The target is a lipocalin-like domain-containing protein from Leeuwenhoekiella.

Target sequence: MYRFSFKSVNLLLGVLVLLTSCLEVKEDDRYPYTQDELMGAWETEIPLHQDEWTGITGVDLQANNQATIHLVDMSGAHEYTGSWEASGTQDLKVMEFSYDLKIEYTDPEMTRIHLGNVYVKDDQLVFSSSKLTLHKQE

Starting binder sequence: GYERIYTKTKRKRVLIKDDDGEFVIVERDLELDIYENKKTGHEYAVINIYDDDGNLKVSIEIDGQAEAAKHFINN

A model of the two together, with the target as the first chain:
Amino acid sequence: MYRFSFKSVNLLLGVLVLLTSCLEVKEDDRYPYTQDELMGAWETEIPLHQDEWTGITGVDLQANNQATIHLVDMSGAHEYTGSWEASGTQDLKVMEFSYDLKIEYTDPEMTRIHLGNVYVKDDQLVFSSSKLTLHKQE
Amino acid sequence: GYERIYTKTKRKRVLIKDDDGEFVIVERDLELDIYENKKTGHEYAVINIYDDDGNLKVSIEIDGQAEAAKHFINN
């Protein structure tokens, strides 16, 4: 009984409706990336001011799903250690959110997850929606 | 910069990992916030999941997919 929810039966219809709406926007260039294709250190080249930007400024995507995340918020620049996954879905029971890149880390007392649709071109990791562009470091 | 253009809190049954690493379905207060960059028009969604003591335990940031997130919270 604990492992089955009647709400699970209703999710398929909701997911199908949402997928139909999103597919028209995103279906034309979706590419499932492997870990090897995304692995590396990626950082923005443009300085982001703390009072105008809250978000990821760089990611170091490492072997064994390990990641270092560079982030800026209102309190300053931060570095977190966490994990990452290439291409998958985030399941919340009633809905799944697909991603090309998932980043997860602990901010001492909570879990933070970032789901992005990204592509790689010319040594740039680009977030498809925000157009945030991270350049490969080597 | 980004401004919050939408916020909604709903109590919903969600699939989460408990402290023992087991997937369980529980009722939790979920908060959906949607932010928009006024200069670019880019939107992103944040789904916050609170425990029954009111502590924020999971925060999920989703680049894009704001309409999908609205559909989720309202249904």
């Amino acid at each position: 009984m604990y492992r089955f929810s009647f709400k699970s039966v209703n999710l398929l219809l909701g997911v199908l409706v949402l997928l139909t709406s999103c597919l028209e926007v995103k279906e034309d260039d979706r590419y499932p990336y492997t870990q090897d294709e995304l692995m590396g250190a990626w950082e923005t080249e443009i300085p982001l001011h703390q009072d105008e930007w809250t978000g990821i400024t760089g990611v170091d995507l490492q072997a064994n799903n390990q990641a270092t995340i560079h982030l800026v918020d209102m309190s300053g620049a931060h570095e977190y250690t966490g994990s990452w996954e290439a291409s998958g879905t985030q399941d919340l029971k009633v809905m799944e959110f697909s991603y090309d890149l998932k980043i997860e880390y602990t901010d001492p007392e909570m879990t933070r997850i970032h789901l992005g649709n990204v592509y790689v071109k010319d040594d740039q990791l680009v977030f498809s929606s925000s157009k945030l562009t991270l350049h490969k470091q080597e | 910069g980004y401004e919050r253009i939408y916020t909604k809190t709903k109590r919903k049954r969600v699939l989460i990992k408990d402290d023992d690493g087991e997937f369980v379905i529980v009722e939790r207060d979920l908060e959906l916030d949607i932010y928009e960059n006024k200069k670019t028009g880019h939107e992103y969604a944040v789904i916050n999941i609170y425990d029954d003591d009111g502590n924020l335990k999971v925060s999920i940031e989703i680049d894009g997919q704001a309409e999908a997130a609205k559909h989720f919270i309202n249904n």

Every structure here, and every gain, loss or tie in binding, is a computed estimate rather than a measurement.

## Design 1

Y2M/I60V mutates the starting binder, the first template. Y2, in strand 1, rests on target W53, and I60, in strand 4, packs against target L92, I113 and L115. Computed binding goes down. M2 makes no lasting contact, and the shorter V60 no longer reaches L92. Either loss of hydrophobic packing could be responsible.

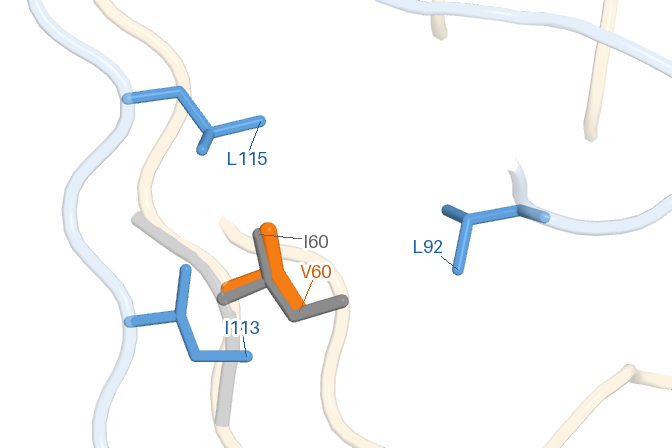
I60V beside target L92, I113 and L115, with the old side chain gray, the new one orange and target residues blue. Only one of the repeated predictions is pictured each time, with dashes for its possible hydrogen bonds; the text counts only contacts that most of the models share.

## Design 2

In K12W/I25Y, the old K12 (strand 1) has no regular partner, while I25 (strand 2) lies against target K93. The modelled interaction gets weaker. W12 reaches target V94 and Y25 keeps K93, but the binder shifts, parting its I60 from target L92 and its A68 from target M95. The bulky rings may disturb the fit.

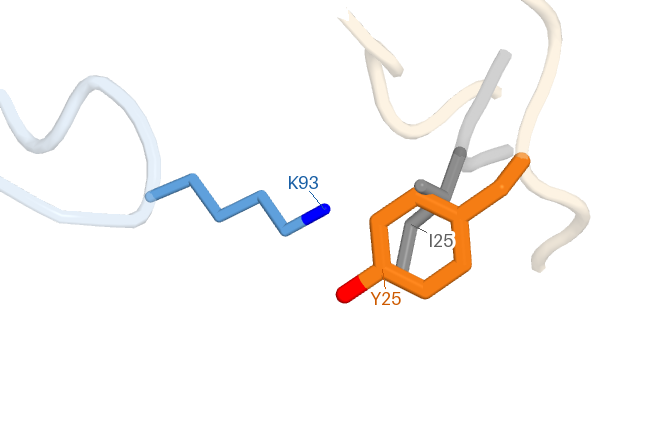
I25Y near target K93, with the old binder overlaid on the new pose.

## Design 3

N37H/H71K replaces residues in strand 2 and the helix, neither steadily touching the target. Computed binding goes up, and this becomes the template. H37 still has no partner and K71 only grazes target M95, so the contacts do not explain the gain.

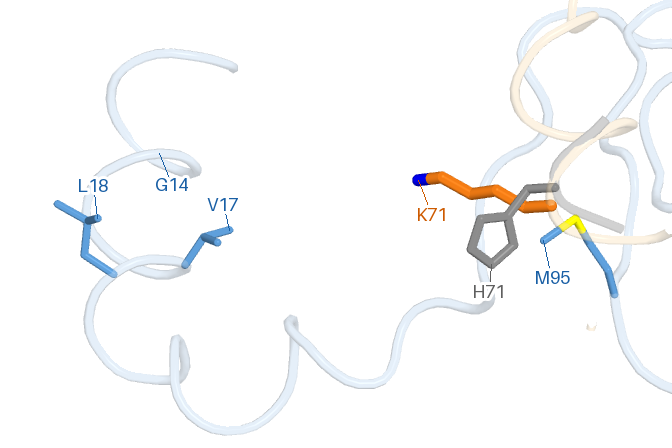
H71K with target G14, V17, L18 and M95.

## Design 4

L15K/I62P changes L15 in strand 1, which just brushes target K93, and I62 in strand 4, which packs on target F97. The result is expected to be a stronger binder and is the new template. K15 forms a salt bridge with target D91 and lies along L92 and K93, while P62 keeps F97. The pose shifts, adding hydrogen bonds from binder E61 to target H114 and from the binder's D63 backbone to target N117. The new charge pair is a plausible source of the gain.

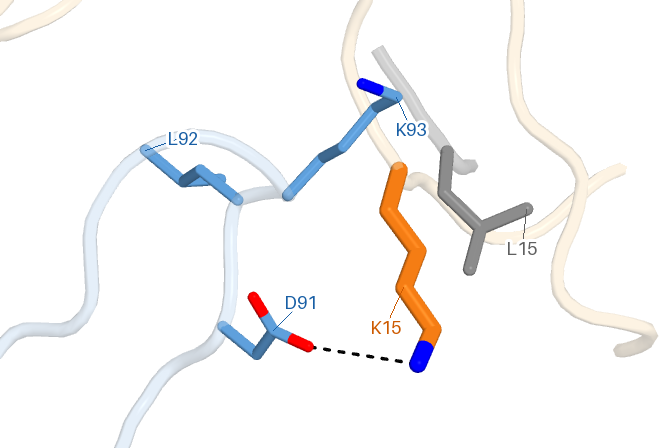
L15K with target D91, L92 and K93.

## Design 5

D63N/A68L alters loop residue D63, whose backbone hydrogen-bonds to target L115 and N117, and helix residue A68, which skims target M95 and F97. Computed binding holds about level, so the template stays. N63 keeps the L115 bond and trades the one to N117 for one to the target's S98 backbone. L68 packs on F97, with no net benefit from the pair.

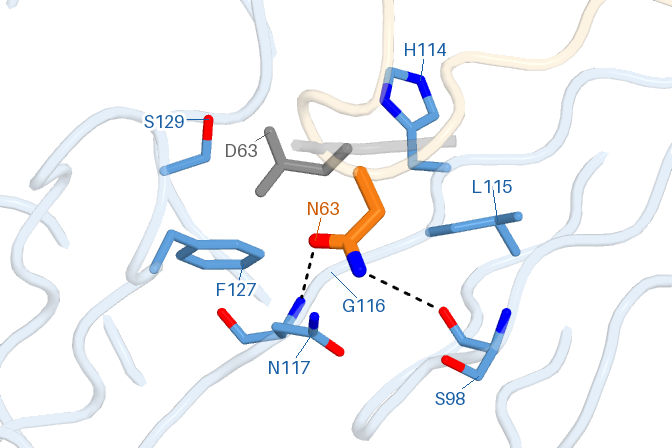
D63N among target S98, H114 to N117, F127 and S129.

## Design 6

L56V/D63N pairs the same D63 mutation with one at L56, a loop residue leaning on target M110. This is expected to hurt. V56 still meets M110, but N63 now lacks the backbone bond to target L115, and binder K15 leaves target K93. Since D63N was tolerated alongside A68L, the shorter valine or the combination may be the cause.

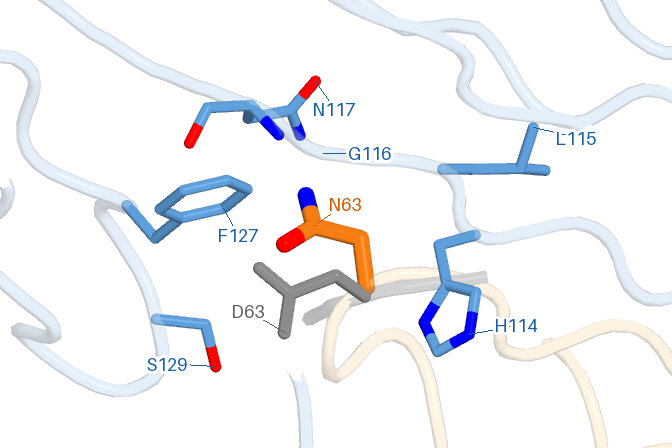
D63N near target H114 to N117, F127 and S129.

## Design 7

K57R/I60P falls within strand 4, where K57 pairs its backbone with target T111 and I60 sits against target L92, I113 and L115. Computed binding drops sharply, and the binder can no longer be placed reliably. Proline is the likelier cause: it lacks a backbone NH and could distort the strand that pairs with the target.

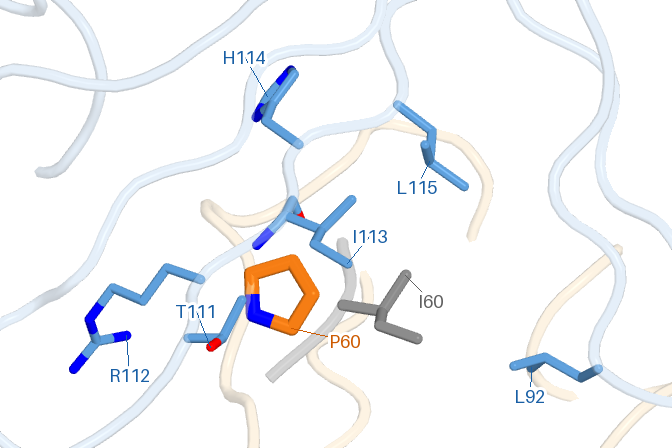
I60P overlaid on the template's pose, with target L92 and T111 to L115.

## Design 8

H37N/A68E restores the original residue at 37, where histidine grazes target E52, and replaces A68, in light contact with target M95 and F97. The modelled interaction is essentially unchanged. N37 hydrogen-bonds to the E52 backbone, and E68 only brushes F97. The tie hints that H37 is dispensable.

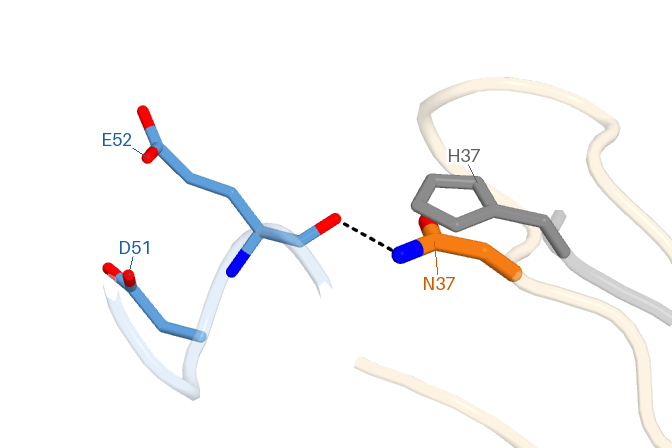
H37N beside target D51 and E52.

## Design 9

K15E/S59Y changes K15, the salt-bridge partner of target D91, and S59 in strand 4, backbone-paired with target T111 and I113. The design is expected to be a weaker binder. Y59 keeps the pairing and adds packing on target M110 and R112, but E15 loses its hold on the target. Putting an acid near D91 probably costs more than the tyrosine adds.

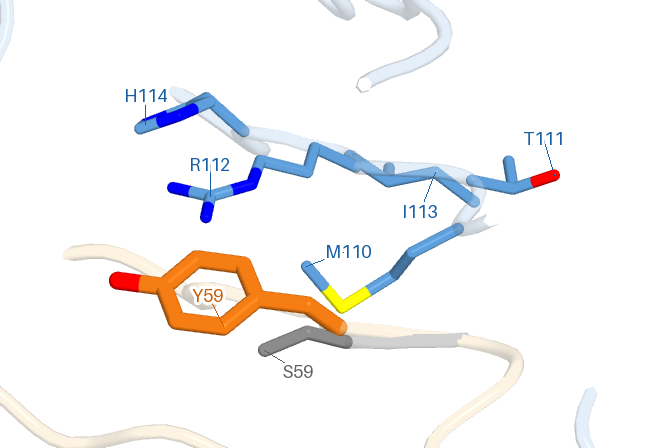
S59Y with target M110 to H114.

## Design 10

I47T/A69I mutates two residues that pack on target F97, one in strand 3 and one in the helix. The modelled interaction gets much weaker. I69 retains F97, but T47 scarcely touches it, and binder E61 loses its hydrogen bond to target H114. Polar threonine probably suits this hydrophobic patch poorly, and the larger I69 may crowd it.

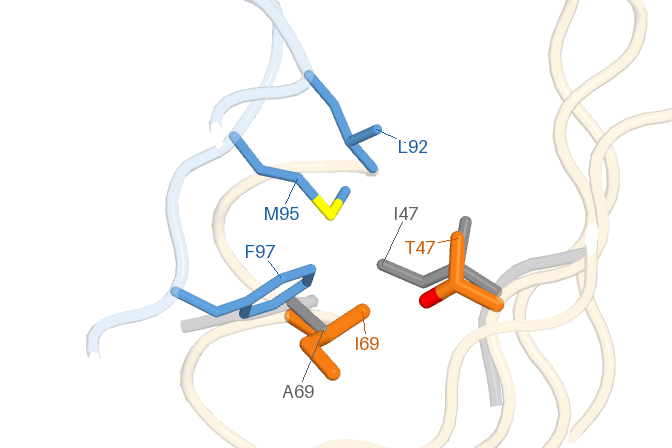
I47T and A69I around target L92, M95 and F97.

## Design 11

In V14A/Q65L, V14 (strand 1) lightly touches target L92, while loop residue Q65 packs on target F97 and hydrogen-bonds to the S98 backbone. Computed binding goes down steeply. A14 loses contact, and L65 packs on target L18 and F97 but cannot make the hydrogen bond. Binder K15 also leaves target L92 and K93, and the E61 bond to target H114 goes, suggesting a widespread loosening.

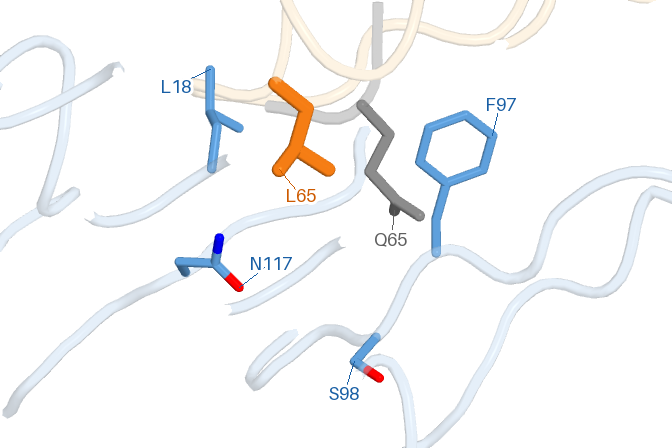
Q65L with target L18, F97, S98 and N117.

## Design 12

L56I/S59A replaces L56, against target M110, and S59, paired with target T111 and I113. It is expected to make little difference. I56 and A59 keep those contacts. Position 59 binds through its backbone, which likely explains why its hydroxyl can go.

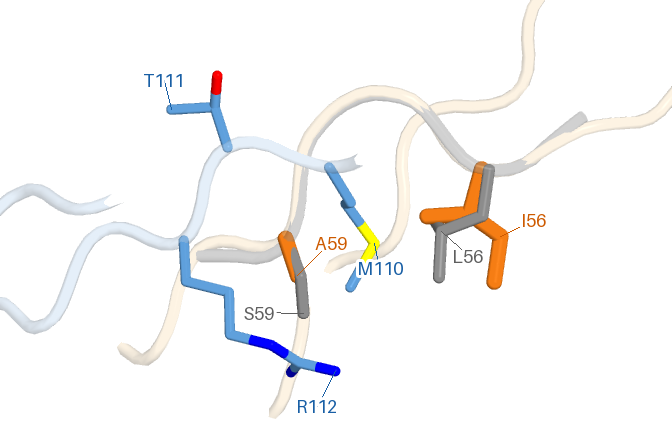
L56I and S59A near target M110, T111 and R112.

## Design 13

K15L/E61D removes the lysine that pairs with target D91 and shortens E61 in strand 4, which bonds to the target's I113 and L115 backbone and to H114. The modelled interaction weakens. L15 touches D91 without a salt bridge, and D61 keeps the strand pairing but loses the H114 hydrogen bond. Both missing polar contacts may contribute.

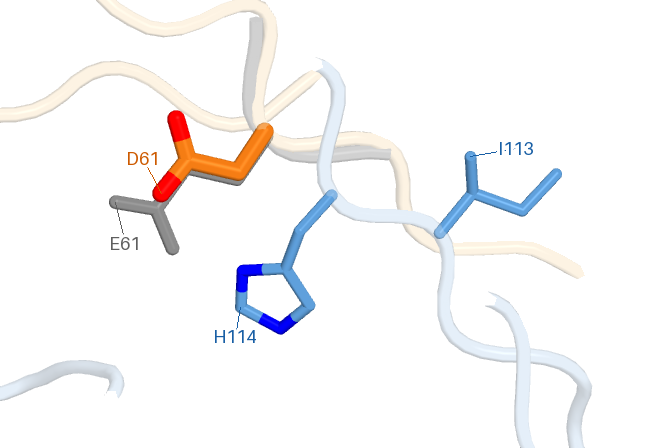
E61D by target I113 and H114, with the old binder overlaid on the new pose.

## Design 14

L32A/A68K changes L32 in strand 2, which has no steady target contact, and A68, which skims target M95 and F97. This is expected to help, and the design becomes the template. A32 makes no contact, whereas K68 packs on both M95 and F97 and hydrogen-bonds to the target's E96 backbone. Lysine's long hydrocarbon stem and terminal amine may supply a combination that leucine and glutamate could not, though L32A could also contribute.

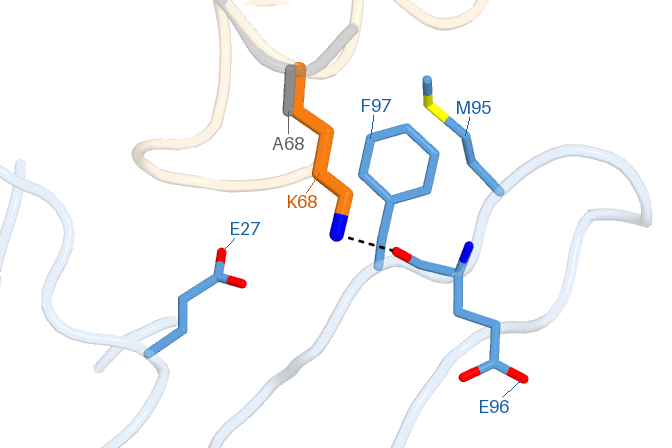
A68K with target E27, M95, E96 and F97, the old binder overlaid on the new pose.

## Design 15

D29N/P62I mutates D29, a strand 2 residue without a target partner, and reverts P62, which rests on target F97. Computed binding stays about the same, and the template is kept. N29 remains unengaged, while I62 packs on F97 and target L115. Proline thus seems unnecessary, pointing to L15K as the useful part of design 4.

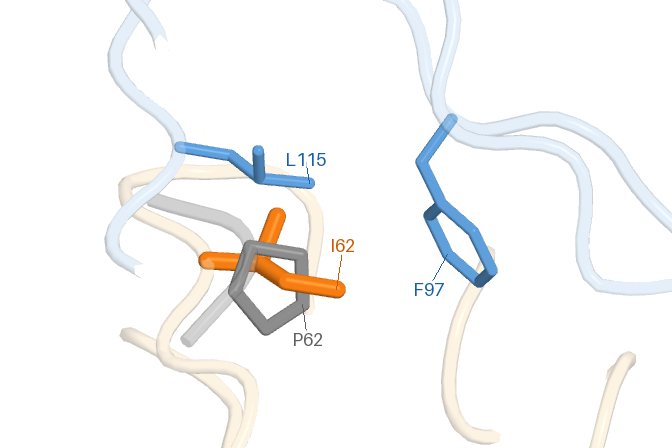
P62I with target F97 and L115.

## Design 16

R13L/E43L replaces R13 in strand 1, close to the similarly charged target K93, and E43 in strand 3, at the fringe of target S129. The expected effect is neutral. L13 just brushes target L92, K93 and V94, and L43 stays marginal. The nearby like charges apparently cost little.

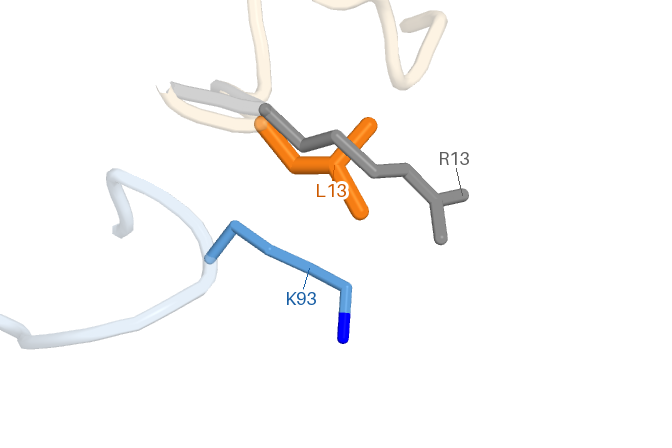
R13L next to target K93.

## Design 17

R13I/F72R again replaces the arginine near target K93, along with helix residue F72, which covers target L92, V94, M95 and F97. The modelled interaction is about as strong as before. I13 packs on K93, and R72 keeps only M95. New contacts may compensate, including binder K12 with target V94 and a backbone bond from binder K15 to target L92.

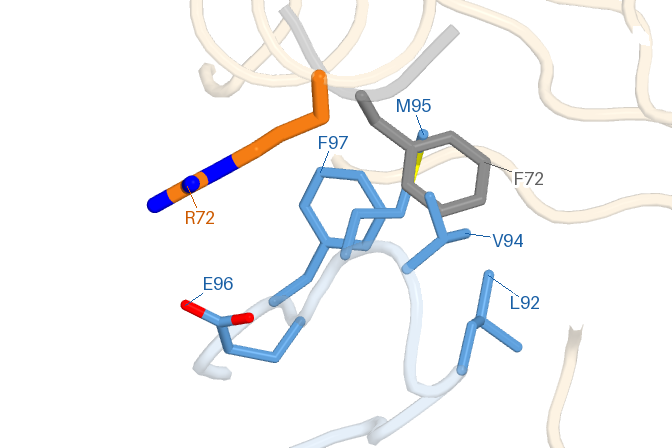
F72R with target L92 and V94 to F97.

## Design 18

E3K/P62A changes E3 in strand 1, which has no regular target contact, and P62, packed on target F97. Computed binding goes down. K3 finds no partner, and A62 only grazes F97 and target L115. Alanine is probably too small for a spot that proline and isoleucine both fill, although the charge reversal may matter too.

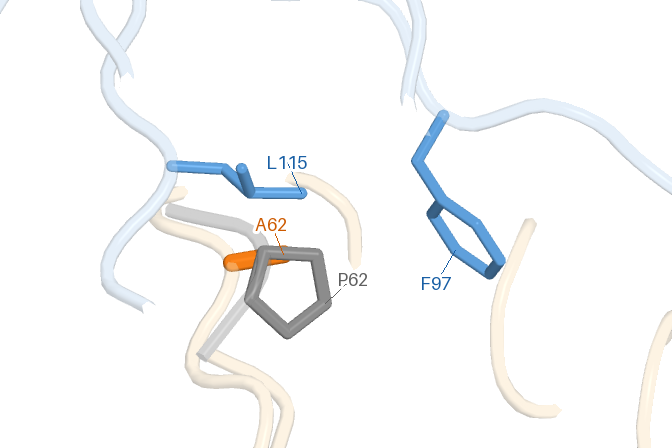
P62A with target F97 and L115.

## What the predictions favor

The best overall is design 14, which carries L15K/L32A/N37H/I62P/A68K/H71K and is expected to be a much stronger binder than the start.

Final binder sequence: GYERIYTKTKRKRVKIKDDDGEFVIVERDLEADIYEHKKTGHEYAVINIYDDDGNLKVSIEPDGQAEKAKKFINN

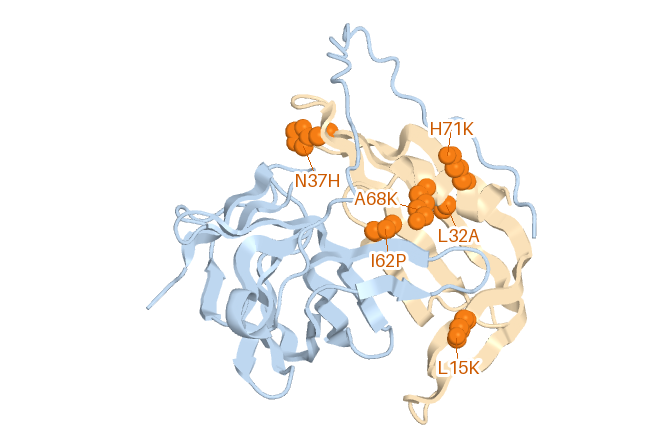
The final complex, with the target pale blue, the binder pale orange and side chains that differ from the start as orange spheres.

The predictions favor an intact binder strand 4, with positions 57, 59, 61 and 63 pairing their backbones along target T111 to L115. Beside it, the target's hydrophobic patch of L92, M95, F97, I113 and L115 appears to want isoleucine at binder 47 and 60, and proline or isoleucine at 62. Leucine or isoleucine at 56 suits target M110. Binder F72 covers much of the patch but can be replaced, at least alongside R13I.

Around the patch, the models prefer long side chains with polar tips: binder K15 for target D91, E61 for H114, Q65 for the S98 backbone and K68 for the E96 backbone.

Mutations were tested in pairs, so individual roles remain inferences. With that caveat, the predictions argue against proline at 60, smaller side chains at 47, 60 or 62, losing the positive charge at 15, combining V14A with Q65L, and placing bulky aromatics at both 12 and 25.